Side-chain changes in a minibinder against a Bacteroidales arsenate reductase

The chosen site on arsenate reductase (glutaredoxin) from a Bacteroidales bacterium posed a problem of mixed chemistry. Its helices and loops placed leucine, valine and tyrosine among lysines, acids and amides, so a binder had to cover nonpolar surface without leaving the neighboring polar groups short of partners. All structures and binding changes described here came from computation, not from experiment.

Target sequence: MLKIYHNTRCKKSRAALLFLEQKGIDFQVIDYIKSSITKDDVQVILLKMNAKAEELLRTQEPEFKKHCKGLSFTQPEWIRLICENPQMLKRPIVVGKYKAVIADPPEKILEVL

Starting binder, 63 residues: QSVKELLVRLINLVKQVIEARKKGGSDIEEKIEEAMRLAIEIIEEHGSDEIKELLIKLVQLIR

Each variant was compared with its parent, the best design up to that point. All changes were made in the binder.

The first variant was E44D + I56A + R63E. In the parent, E44 formed salt bridges with target K48 and K97, I56 lay against target Q43, and the terminal R63 touched target N50 and hydrogen-bonded to the backbone of target L47. The variant was a much poorer predicted binder, with no reliable bound pose. A shorter acid, a smaller hydrophobe and a charge reversal could each have contributed.

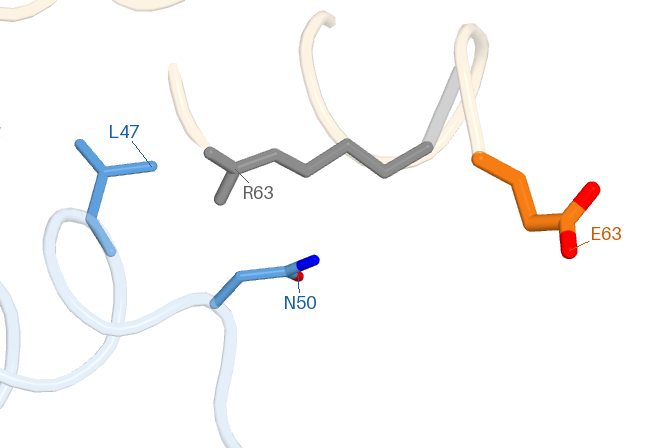
R63E near target L47 and N50, with the variant laid onto the parent's pose and, as in all close-ups, the old side chain gray, the new one orange and target residues blue. The close-ups each come from a single predicted structure, whose polar contacts are dashed; the text counts only contacts that most of the models share.

In R37L + V59Q, the arginine had rested on target Y98, near the like charge of target K99, and the valine had covered target L47. This too was a far poorer predicted binder, and it could not be placed with confidence. A polar amide may have suited the leucine badly, although R37L could not be excluded as the cause.

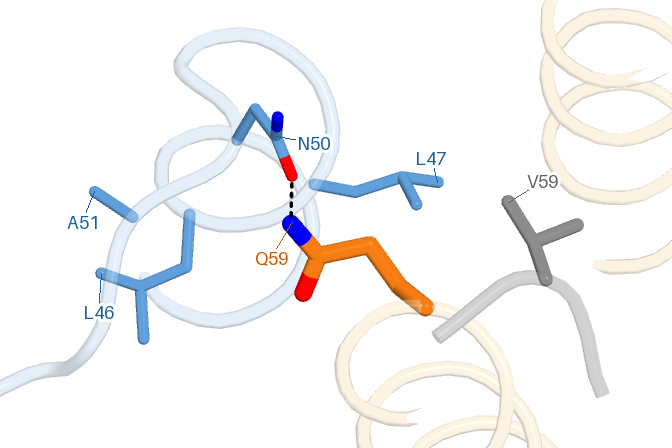
V59Q with target L46, L47, N50 and A51.

E41Q + K52R altered a glutamate that grazed target Y98 and a lysine that formed a salt bridge with target D40. The result was a poorer predicted binder. Its pose was uncertain, so no contacts could explain the loss, which occurred even though arginine kept the positive charge.

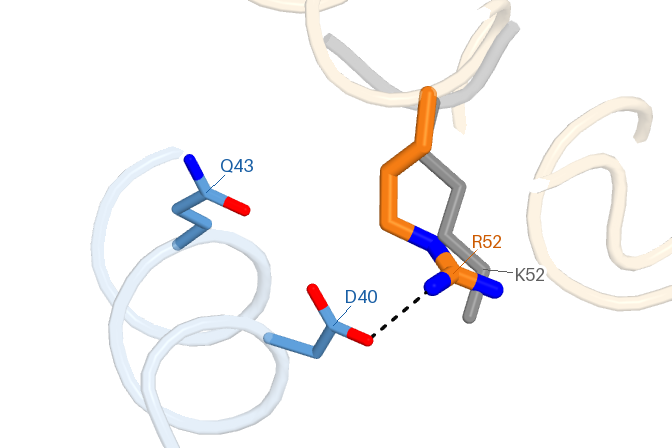
K52R with target D40 and Q43.

I40L + E53T replaced an isoleucine seated against target L47, K48 and Y98 and a glutamate paired with target K39. The pair gave a poorer predicted binder. L40 kept the same neighbors, but T53 only brushed target D40, and binder E44 lost its salt bridge to target K48. The missing ion pairs were a plausible cause.

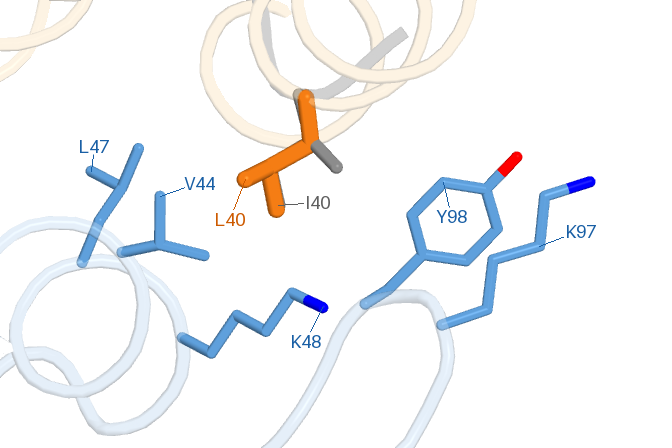
I40L with target V44, L47, K48, K97 and Y98.

E41D + D49S shortened the acid at the edge of target Y98 and removed another that sat close to the like charge of target D40. This variant was a better predicted binder and became the parent. D41 lay against Y98 and hydrogen-bonded to it, while S49 hydrogen-bonded to D40. A marginal contact and a likely repulsion had both become polar pairings, and either could have supplied the gain.

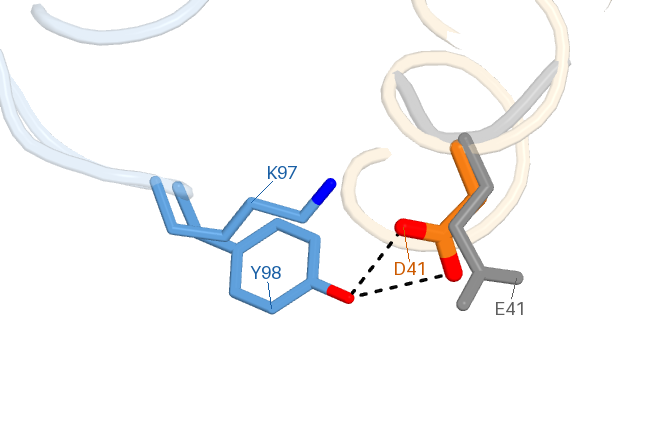
E41D with target K97 and Y98.

L7I + K22R changed residues in the binder's first helix, neither in lasting contact with the target. The variant was a comparable predicted binder and was not retained. The new side chains also stayed clear of the target, although binder V59 lost contact with target L47 and binder R37 no longer lay close to target K99.

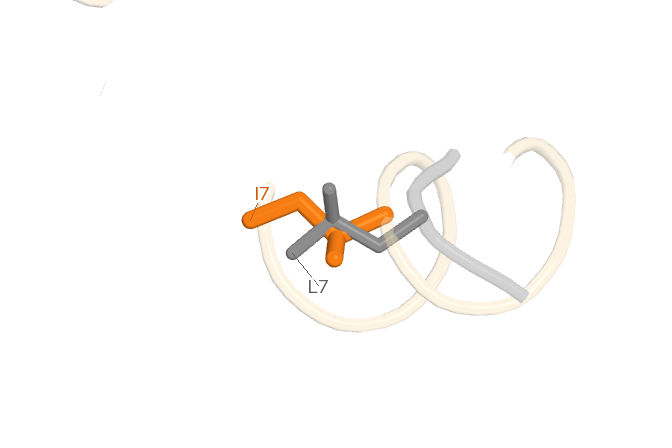
L7I, with no target residue near enough to be drawn.

E44P + S49A replaced the glutamate paired with target K48 and the serine bonded to target D40. A much poorer predicted binder resulted. P44 made no stable contact, and A49 scarcely reached D40. Besides the loss of these polar interactions, proline may have disturbed the second helix, since it lacks the backbone NH that helical hydrogen bonding uses.

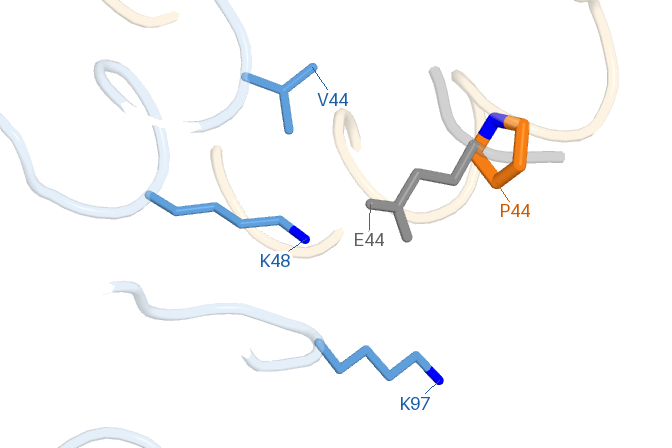
E44P with target V44, K48 and K97.

E44Y + I56Y put aromatic rings in place of the same glutamate and of the isoleucine lying on target Q43. It was a poorer predicted binder than the parent. Y56 still lay on Q43, but Y44 found no steady partner, and binder R63 lost its hydrogen bond to the backbone of target L47. The added bulk apparently offered nothing to offset the lost polar contacts.

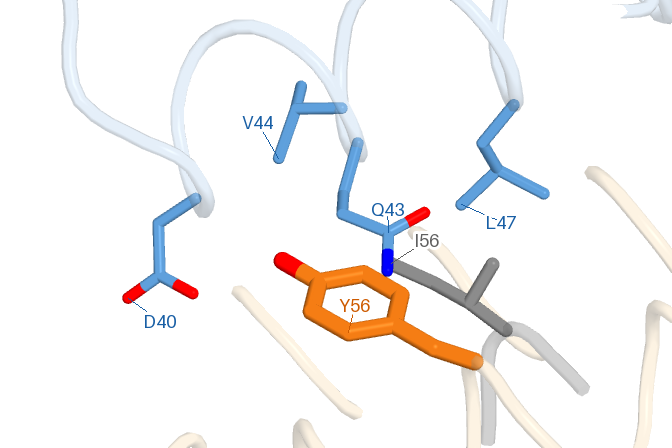
I56Y with target D40, Q43, V44 and L47.

In I40A + D41I, the isoleucine had touched target L47, K48 and Y98, and the aspartate had hydrogen-bonded to Y98. This was a far poorer predicted binder, and its pose shifted. A40 met target V44, L47 and K48, while I41 touched Y98 without a hydrogen bond. Binder E33 and M36 reached target N50, but binder V59 and R63 lost their contacts. Alanine may have been too small to hold the original arrangement, or the lost bond may have let it slip.

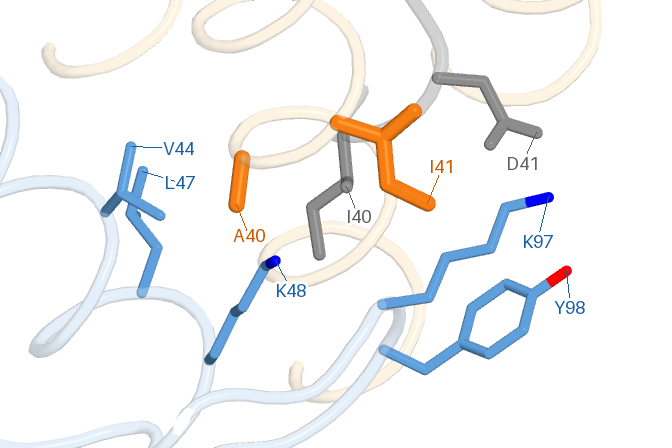
I40A + D41I with target V44, L47, K48, K97 and Y98.

R21Q + E33D involved an arginine with no regular target contact and a glutamate that just reached target K99. The variant was neither a better nor a poorer predicted binder, and the parent was kept. Neither new residue held a contact, and binder V59 again lost target L47, with little apparent cost.

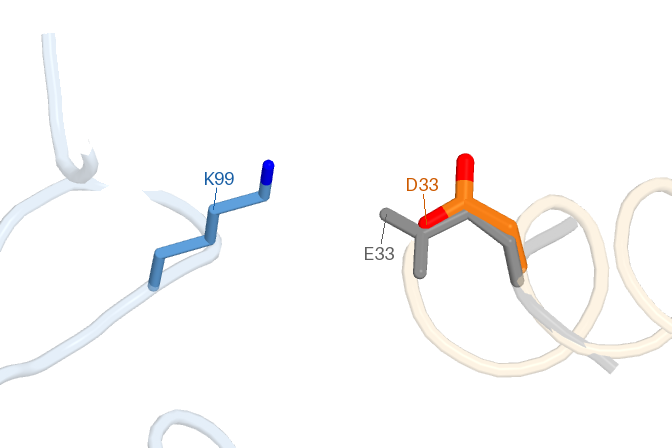
E33D with target K99.

I40V + V59T changed the isoleucine against target L47, K48 and Y98 and the valine on L47. These changes made a better predicted binder and were carried forward. V40 kept K48 and Y98, and T59 stayed on L47. Binder A39 and I43 now met that leucine, while binder M36 moved from it to target N50. Both new residues retained β-branching, and the smaller valine may have let the helix settle differently. The gain came despite loss of the salt bridge between binder E44 and target K48.

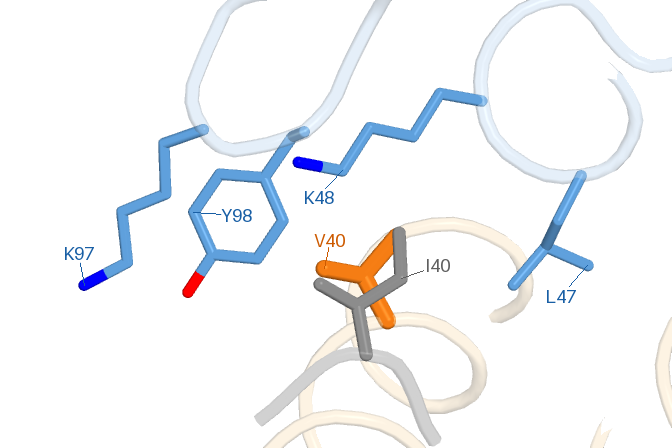
I40V with target L47, K48, K97 and Y98.

E33L alone replaced the glutamate at the fringe of target K99. It produced a much poorer predicted binder. L33 made equally little contact, and a backbone hydrogen bond between binder S49 and target Q43 disappeared. The contacts did not readily explain so large a loss, but an acid near the lysine may have supplied attraction that leucine could not.

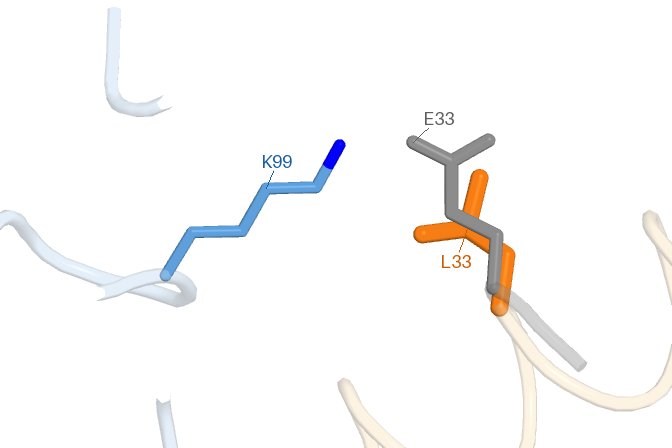
E33L with target K99.

E33D + M36A shortened that glutamate and truncated the methionine resting on target N50. The variant was a far poorer predicted binder. Neither new residue held a target contact. Binder A39 and I43 left target L47 and binder S49 lost its backbone bond to target Q43, although binder V40, E44 and R63 regained earlier contacts. Because E33D had been tolerated in an earlier parent, loss of the methionine's packing was the likelier cause.

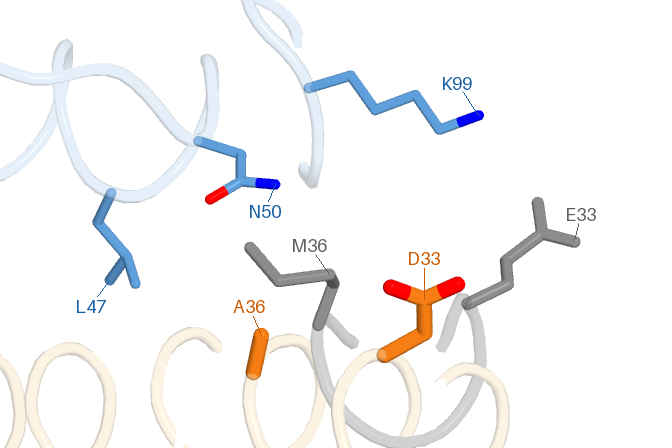
M36A + E33D with target L47, N50 and K99.

D27E + E33D + L38F combined the same shortening near target K99 with changes at positions that had no steady target contact. The combination was a better predicted binder and became the parent. D33 formed a salt bridge with K99, and binder V40 and L55 gained contact with target L47 as binder A39 lost it. E27 and F38 remained off the interface. Since E33D had not formed this bridge before, they may have helped indirectly, perhaps through helix packing, but no change was isolated.

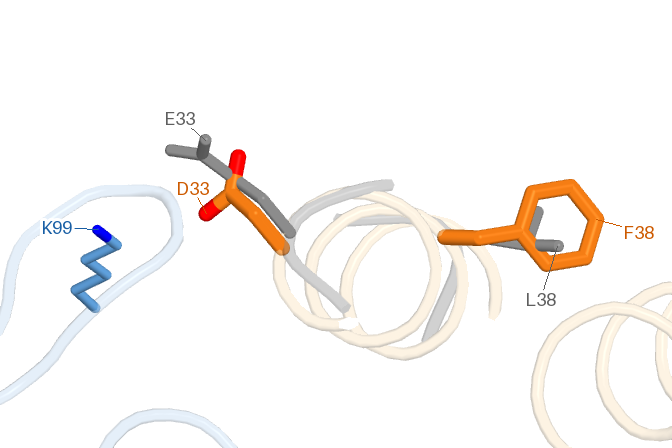
E33D + L38F with target K99.

D41T + R63Y replaced the aspartate bonded to target Y98 and the terminal arginine. By then R63 lay on target N50, hydrogen-bonded to its backbone and formed a salt bridge with target E55. The variant was a much poorer predicted binder and had no trustworthy pose. Removing charged partners from separate parts of the interface probably left too little to orient the binder.

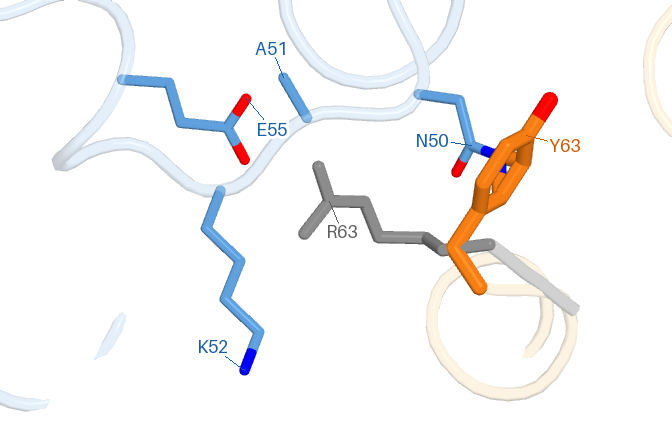
R63Y with target N50, A51, K52 and E55.

I32K changed a second-helix isoleucine that had no consistent target contact. On its own it gave a better predicted binder, and it was retained. K32 hydrogen-bonded to target N50, and binder T59 gained a backbone hydrogen bond with the same residue. The long, flexible lysine apparently brought a donor within reach of a partner that isoleucine could not use.

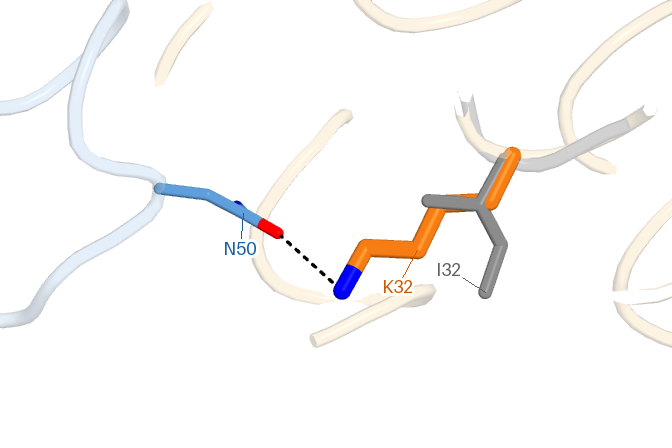
I32K with target N50.

T59V restored the starting residue in place of a threonine that lay on target L47 and shared a backbone hydrogen bond with target N50. The reversion was a far poorer predicted binder. V59 still covered L47, but the bond to N50 was gone. As the side chains are similar in shape, the hydroxyl probably mattered in this parent, perhaps by supporting the local geometry of that bond.

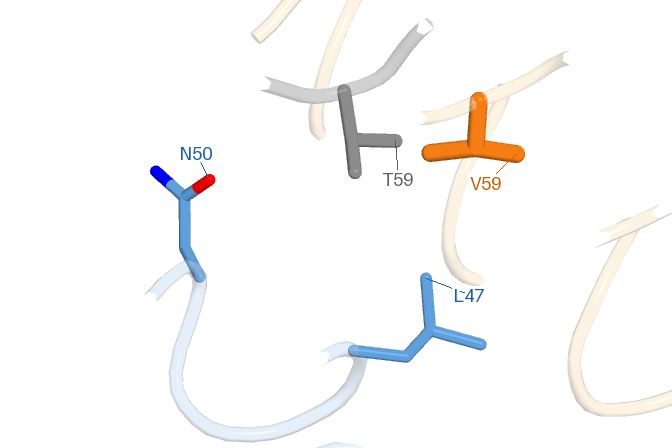
T59V with target L47 and N50.

K52A truncated a binder lysine that paired with target D40 and lay across target Q43 and V44. The variant was about as good a predicted binder as the parent, which was kept. A52 touched only Q43. Binder S49 lost a hydrogen bond to Q43, while binder E44 recovered its salt bridge with target K48. The lysine's ion pair thus appeared dispensable, or was offset by the recovered one.

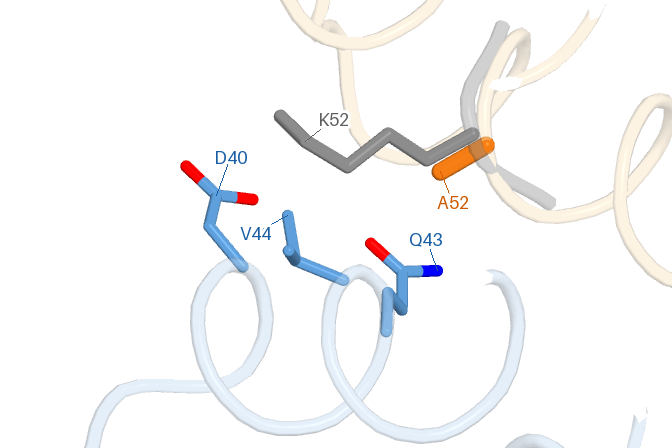
K52A with target D40, Q43 and V44.

The best design overall carried D27E + I32K + E33D + L38F + I40V + E41D + D49S + V59T. It was a far better predicted binder than the starting design, and its interface was modelled with confidence.

Final binder: QSVKELLVRLINLVKQVIEARKKGGSEIEEKKDEAMRFAVDIIEEHGSSEIKELLIKLTQLIR

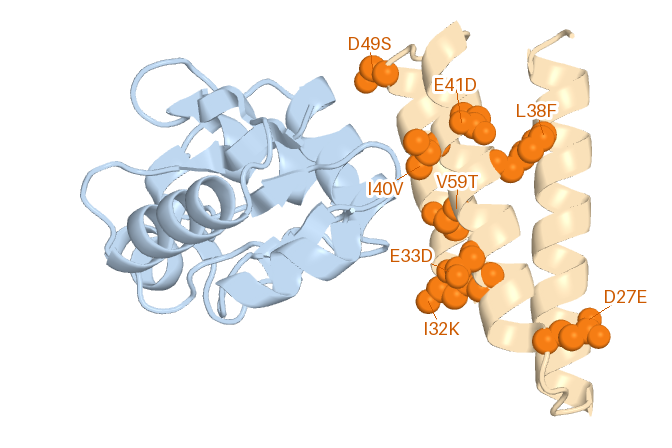
The final complex, with the target pale blue, the binder pale orange and side chains that differ from the start shown as orange spheres.

The predictions favored a nonpolar center ringed by hydrogen bonds. Binder V40, I43, L55, I56 and T59 covered target L47, while binder R37, V40 and D41 met target Y98. The preferred combinations had a small branched hydrophobe at position 40, a short acid at 41 and a neutral serine at 49, which finally bonded to target K39 and Q43. Target N50 was the polar focus, engaged by binder K32, M36, T59 and R63, with R63 also reaching target E55 and binder Q60 bonding to the backbone of target A51.

Single changes gave the firmest guidance: lysine over isoleucine at binder position 32, threonine over valine at 59, and an acid over leucine at 33, although the D33 salt bridge was not among the final contacts. Binder K52 tolerated alanine. With less certainty, because they were tested in combination, the predictions disfavored alanine at 36, 40 or 56, proline or tyrosine at 44, glutamine at 59, and loss of D41 or R63.